Side-chain edits in an antibody Fv modelled against a NIPSNAP domain

The binder covers a surface of helices and neighbouring strands on a NIPSNAP domain-containing protein from Hyphomicrobiales, where charged and nonpolar side chains lie close together. All structures and binding effects are computed estimates that only experiment could confirm.

Target sequence: MAIFEMRTYTIRVGLLQDYLNLYHAEGHAIHCRFLGPSVAWFCSEVGELNQVIMIWRYDSHQDREERRERLYADPGWLAFIPKTRAFIERMENRIVKPAFFSPLQ

Starting Fv: VH: EVQLVESGPSLVKPSQTLSLTCSVTGDSVTSGDSNWIRKFPGNKLEFMGYIDYKGKTYYKPSLKSRISITRDTSKNQYFLQLNSVTAEDTATYYCARTKVDEKYKGYALGYWGQGTSVTVSS VL: DIQMTQTTSSLSASLGDGITISCRASQDIEAQLNWYQQKPDGTVKLLIYYSKFLASGVPSRFSGSGSGTDYSLTISNLEQEDIATYFCQQWVLLPMTFGGGTKLEIK

Binder residues are marked HC (heavy chain) or LC (light chain) and numbered sequentially along each chain; unmarked residues are the target's. Each step starts from, and is compared with, the best design so far.

The first step is HC p.Tyr58Phe in CDR-H2, where the tyrosine grazes Arg12. If this edit is applied, predicted binding goes up, and it is kept. Phenylalanine grazes Arg12 too, so the contacts do not explain why removing the hydroxyl helps.

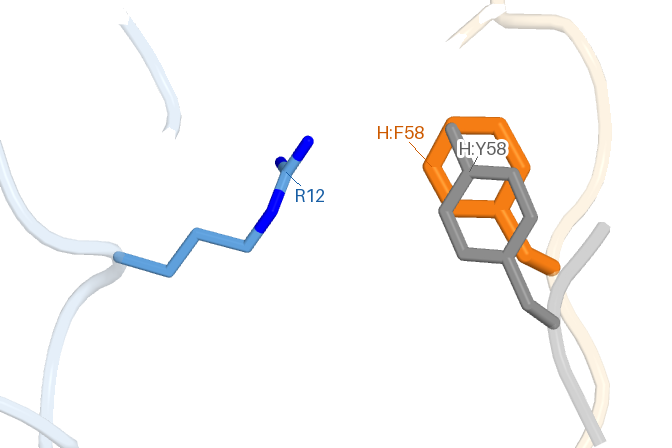
HC p.Tyr58Phe near Arg12, with the old side chain gray, the new one orange and target residues blue. The close-ups each come from a single predicted structure, whose polar contacts are dashed; the text follows the consensus of the predictions, so the two can differ.

LC p.Trp91Asp replaces a CDR-L3 ring resting on Ile81 and Pro82. The edit is a predicted loss for binding and is dropped. Aspartate forms a salt bridge with Arg85, but the pose shifts and LC Tyr50 leaves Leu78. An ion pair apparently cannot replace the ring's broad packing.

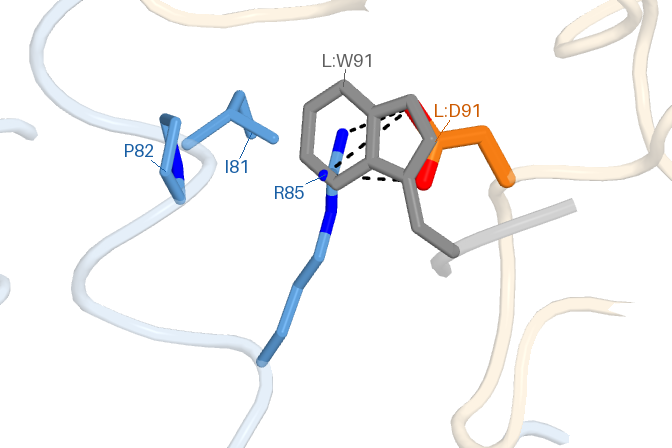
LC p.Trp91Asp with Ile81, Pro82 and Arg85.

HC p.Tyr104Glu changes a CDR-H3 residue lying against Leu78, while LC p.Gln27Leu changes one brushing Met91. Following these edits, the complex shows greatly impaired predicted binding, and neither is kept. No reliable pose emerges. A carboxylate may suit Leu78 poorly, but either edit could be responsible.

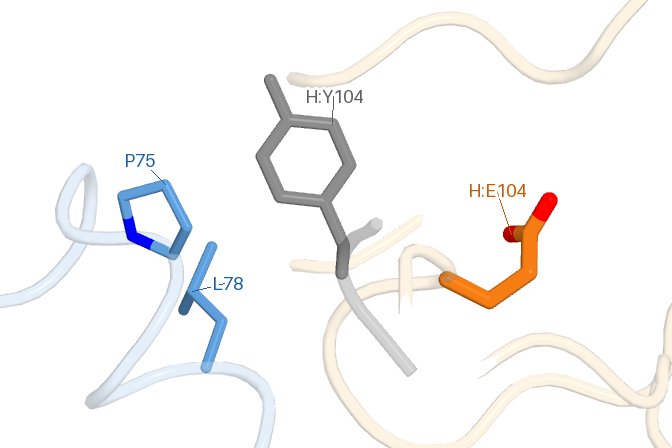
HC p.Tyr104Glu with Pro75 and Leu78.

LC p.Asp28Phe replaces a CDR-L1 salt-bridge partner of Arg68, and LC p.Leu93Tyr replaces a CDR-L3 contact with Ile88 and Met91. If both are applied, predicted binding falls sharply, so they are discarded. The binder cannot be placed confidently; lost charge pairing and crowding are both plausible causes.

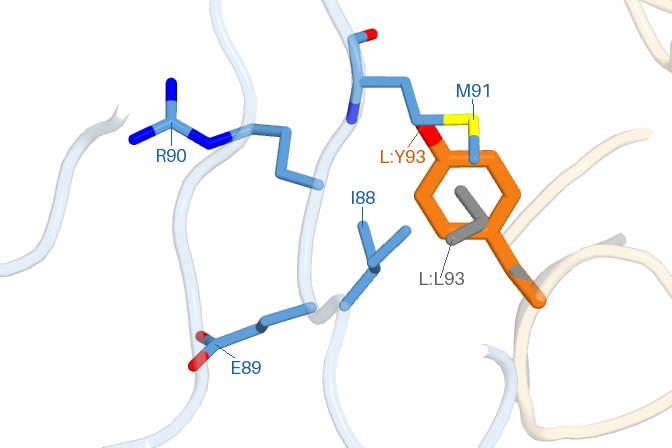
LC p.Leu93Tyr overlaid on the earlier design's pose, with Ile88, Arg90 and Met91.

HC p.Tyr104Arg revisits the Leu78 contact, alongside LC p.Ala31Phe at a CDR-L1 position without a stable target contact. The pair is a large predicted gain and is carried forward. Arginine still lies against Leu78, phenylalanine packs against Arg68, Glu69 and Tyr72, and LC Asp28 gains a salt bridge to Arg64. The ring plausibly covers unused helix surface, although neither edit is tested alone.

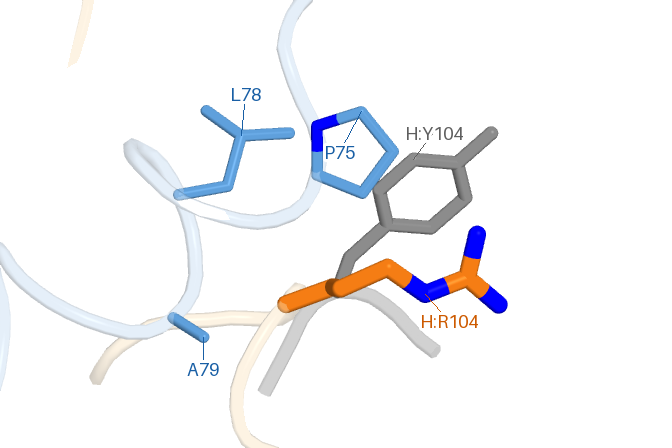
HC p.Tyr104Arg with Pro75, Leu78 and Ala79.

LC p.Tyr50Leu replaces a CDR-L2 tyrosine that touches Leu78 and hydrogen-bonds to its backbone. Following the edit, predicted binding is essentially unchanged, and tyrosine stays. Leucine keeps the packing, while LC Gln27 and LC Gln32 gain hydrogen bonds to the Met91 backbone and Arg85, respectively. The tyrosine's hydrogen bond seems dispensable or compensated.

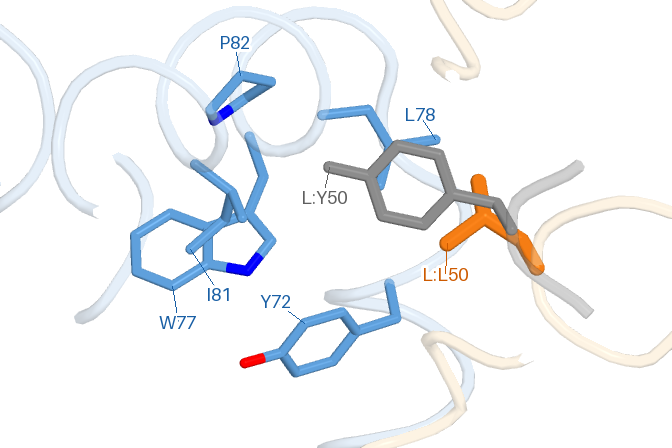
LC p.Tyr50Leu with Tyr72, Leu78 and Ile81.

LC p.Tyr50Trp enlarges that same tyrosine, and LC p.Leu94Phe alters a CDR-L3 contact with Arg85. If they are applied, predicted binding drops steeply, and both are rejected. Tryptophan reaches Tyr72, Leu78, Ile81 and Pro82, but phenylalanine leaves Arg85 and only skims Arg12. Lost Arg85 packing or excess bulk may outweigh the wider contact.

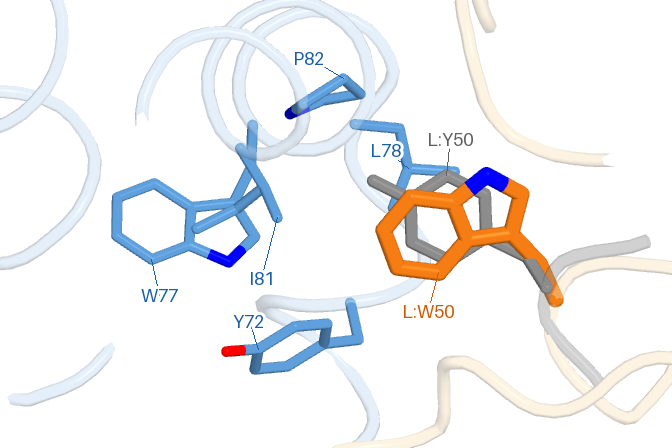
LC p.Tyr50Trp with Tyr72, Leu78, Ile81 and Pro82.

LC p.Glu30Ile removes a CDR-L1 glutamate that forms salt bridges with Arg7 and Arg68 and both packs against and hydrogen-bonds to Tyr72. LC p.Phe31Val shrinks the adjacent ring on Arg68, Glu69 and Tyr72. Together they are a large predicted loss and are dropped. No dependable pose remains, perhaps because charge pairing and packing weaken at the same site.

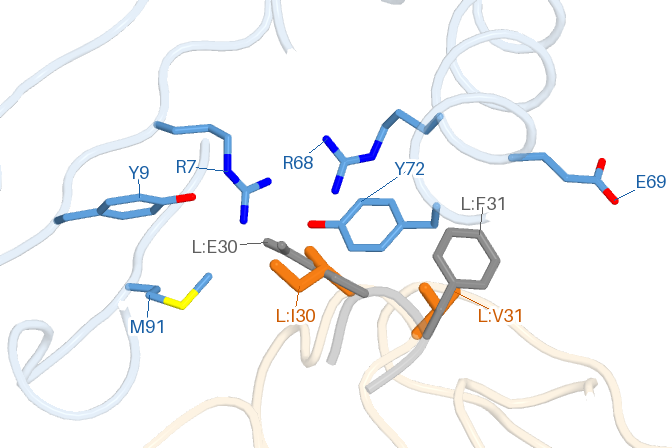
LC p.Glu30Ile and LC p.Phe31Val with Arg7, Arg68, Glu69 and Tyr72.

LC p.Val92Arg changes a CDR-L3 residue touching Met91. Following this edit, the complex shows impaired predicted binding, so valine stays. Arginine retains Met91 and hydrogen-bonds to Tyr9, but sits near the positive Arg7, and LC Phe31 loses Arg68. Its length and charge probably both fit poorly.

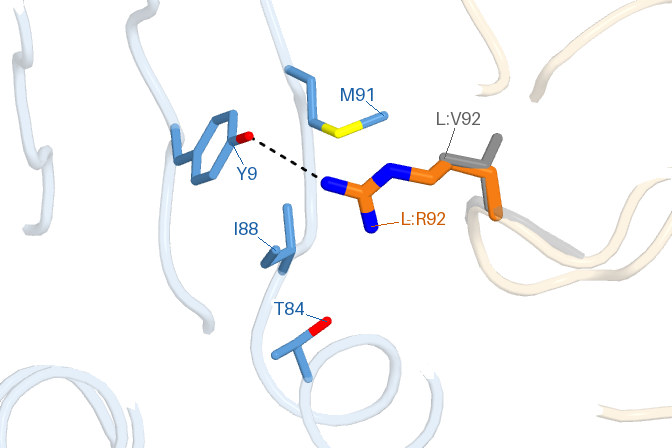
LC p.Val92Arg with Tyr9, Ile88 and Met91.

LC p.Leu93Tyr returns, now paired with LC p.Leu94Gln; the first leucine contacts Ile88, Arg90 and Met91, the second Arg85. If both are applied, predicted binding goes far down, and neither is retained. Tyrosine keeps only Met91, and glutamine hardly reaches Arg85, suggesting that the leucines fit this surface more closely.

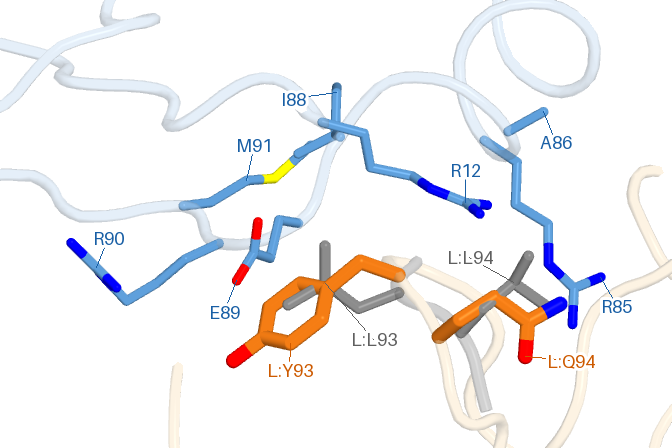
LC p.Leu93Tyr and LC p.Leu94Gln with Arg85, Ile88, Arg90 and Met91.

HC p.Tyr107Glu replaces a CDR-H3 ring against Arg85, while LC p.Ser51Ala changes a CDR-L2 residue with no lasting target contact. The pair is a predicted gain and is adopted. Glutamate rests on Pro82, alanine stays clear of the target, and LC Asp28 gains a salt bridge to Arg68, although LC Tyr50 loses its Leu78 hydrogen bond. Negative charge near Arg85 may help, but neither edit can be credited separately.

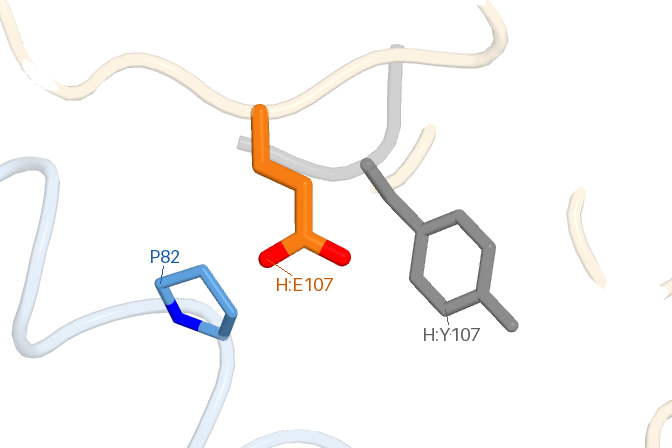
HC p.Tyr107Glu with Pro82, the old binder overlaid on the new pose.

HC p.Gly106Ser alters a CDR-H3 residue grazing Leu78, and LC p.Glu30Ser shortens the partner of Arg7, Arg68 and Tyr72. Following these edits, predicted binding is impaired, and both are dropped. HC Ser106 brushes Pro82; LC Ser30 touches Tyr72 and hydrogen-bonds to Arg68. The glutamate's salt bridges are gone, as is that between LC Lys52 and Glu69, which may explain the decline.

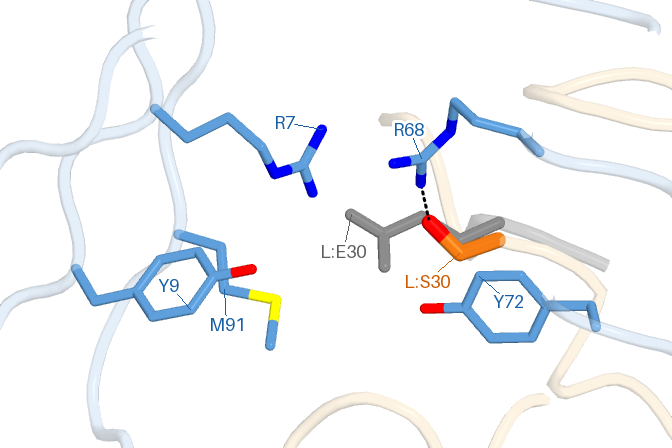
LC p.Glu30Ser with Arg7, Arg68 and Tyr72.

HC p.Tyr50Arg changes a CDR-H2 residue just reaching Ala86, while LC p.Glu30His again replaces the arginine-bound glutamate. If both are applied, predicted binding falls heavily, so neither stays. The pose is too uncertain to assign contacts. Both edits make the binder less negative, which may be unfavourable against this arginine-rich surface.

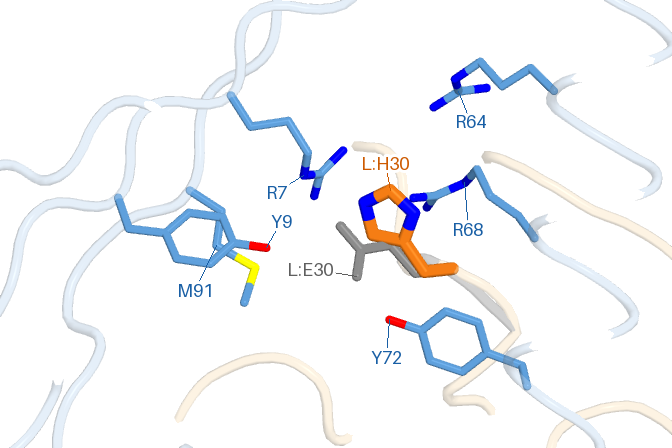
LC p.Glu30His overlaid on the earlier design's pose, with Arg7, Arg68 and Tyr72.

HC p.Lys103Tyr replaces a CDR-H3 lysine skimming Pro75. The edit is a predicted loss and is discarded. Tyrosine packs against Ala79, but HC Lys105 leaves Pro75, LC Gln32 trades Tyr72 for Ile81, and LC Lys52 loses Glu69. The new ring may cost more in rearrangement than it contributes.

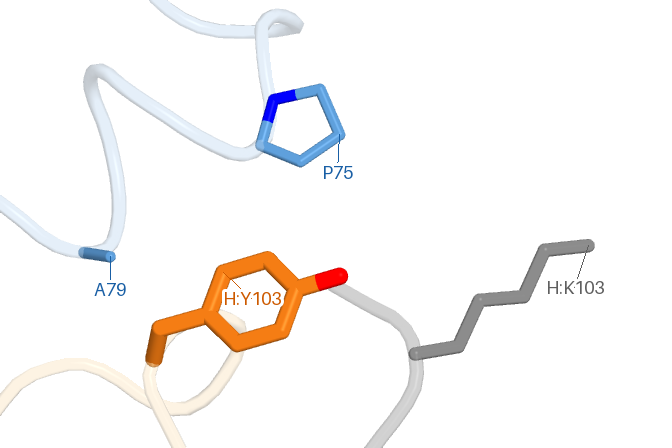
HC p.Lys103Tyr with Pro75 and Ala79, the old binder overlaid on the new pose.

LC p.Lys52Leu removes the CDR-L2 partner of Glu69, and LC p.Val92Phe enlarges the Met91 contact. Following these edits, predicted binding is much poorer, and both are rejected. Leucine finds no stable partner; phenylalanine keeps Met91, but LC Asp28 and LC Phe31 both lose Arg68. The missing salt bridge, the added bulk or both could be responsible.

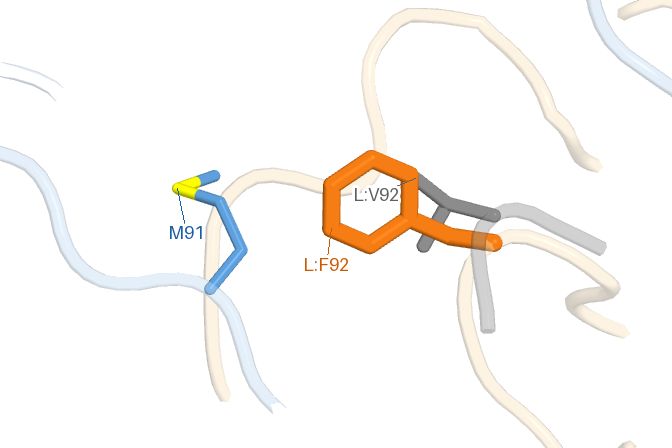
LC p.Val92Phe with Met91.

LC p.Glu30Gln neutralizes the glutamate between Arg7, Arg68 and Tyr72, while LC p.Leu93Pro changes the contact with Ile88 and Met91. If both are applied, predicted binding goes down sharply, and they are dropped. Glutamine hydrogen-bonds to Tyr9, Arg68 and Tyr72 but cannot form salt bridges. Proline keeps only Ile88, and LC Trp91 loses its backbone hydrogen bond to Arg85. Charge and loop shape may both matter.

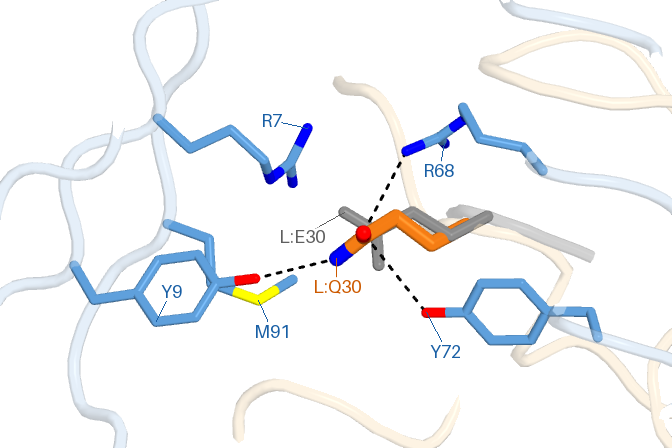
LC p.Glu30Gln with Arg7, Tyr9, Arg68 and Tyr72.

LC p.Val92Glu puts an acid in place of the valine against Met91. The edit is a large predicted loss and is not kept. Glutamate retains Met91 and gains a salt bridge and a backbone hydrogen bond with Arg85, yet LC Asp28 loses Arg68, HC Lys105 loses Pro75 and HC Glu107 loses Pro82. Given the arginine and phenylalanine variants, larger side chains here seem to disturb contacts elsewhere, whatever their charge.

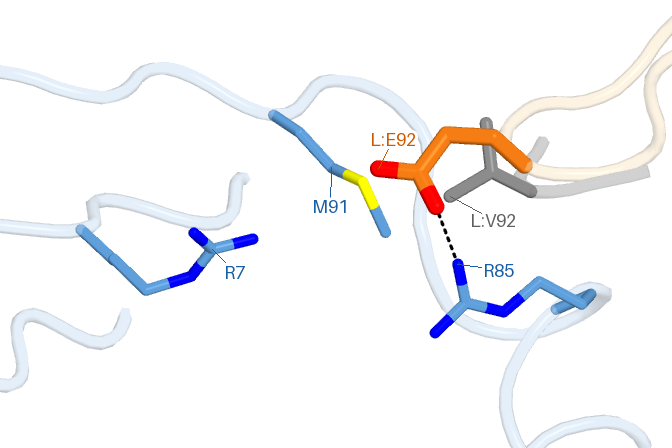
LC p.Val92Glu with Arg7, Arg85 and Met91.

The best design overall carries HC p.Tyr58Phe, HC p.Tyr104Arg, HC p.Tyr107Glu, LC p.Ala31Phe and LC p.Ser51Ala. Its modelled interface is confident, and its predicted binding is far better than the starting design's.

Final Fv: VH: EVQLVESGPSLVKPSQTLSLTCSVTGDSVTSGDSNWIRKFPGNKLEFMGYIDYKGKTFYKPSLKSRISITRDTSKNQYFLQLNSVTAEDTATYYCARTKVDEKRKGEALGYWGQGTSVTVSS VL: DIQMTQTTSSLSASLGDGITISCRASQDIEFQLNWYQQKPDGTVKLLIYYAKFLASGVPSRFSGSGSGTDYSLTISNLEQEDIATYFCQQWVLLPMTFGGGTKLEIK

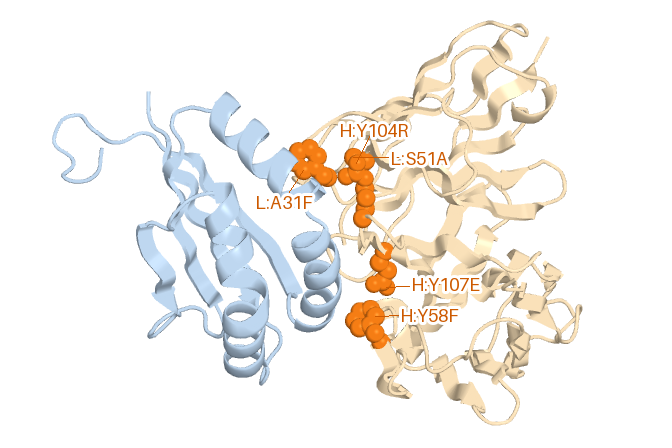
The final complex, with the target pale blue, the binder pale orange and side chains differing from the start as orange spheres.

The predictions favour an interface carried mainly by the light chain, with acids at LC 28 and LC 30 facing Arg7, Arg64 and Arg68, an aromatic ring at LC 31 against Arg68, Glu69 and Tyr72, and lysine at LC 52 opposite Glu69. Much of this evidence comes from paired edits. Around Arg85, Ile88 and Met91, they favour tryptophan at LC 91, compact valine at LC 92 and leucines at LC 93 and LC 94. Leu78 accepts tyrosine or leucine at LC 50, while HC Lys105 and HC Glu107 cover Pro75, Ala79 and Pro82. The predictions argue against removing the LC 30 charge, enlarging LC 92, or trading established nonpolar packing for an isolated salt bridge.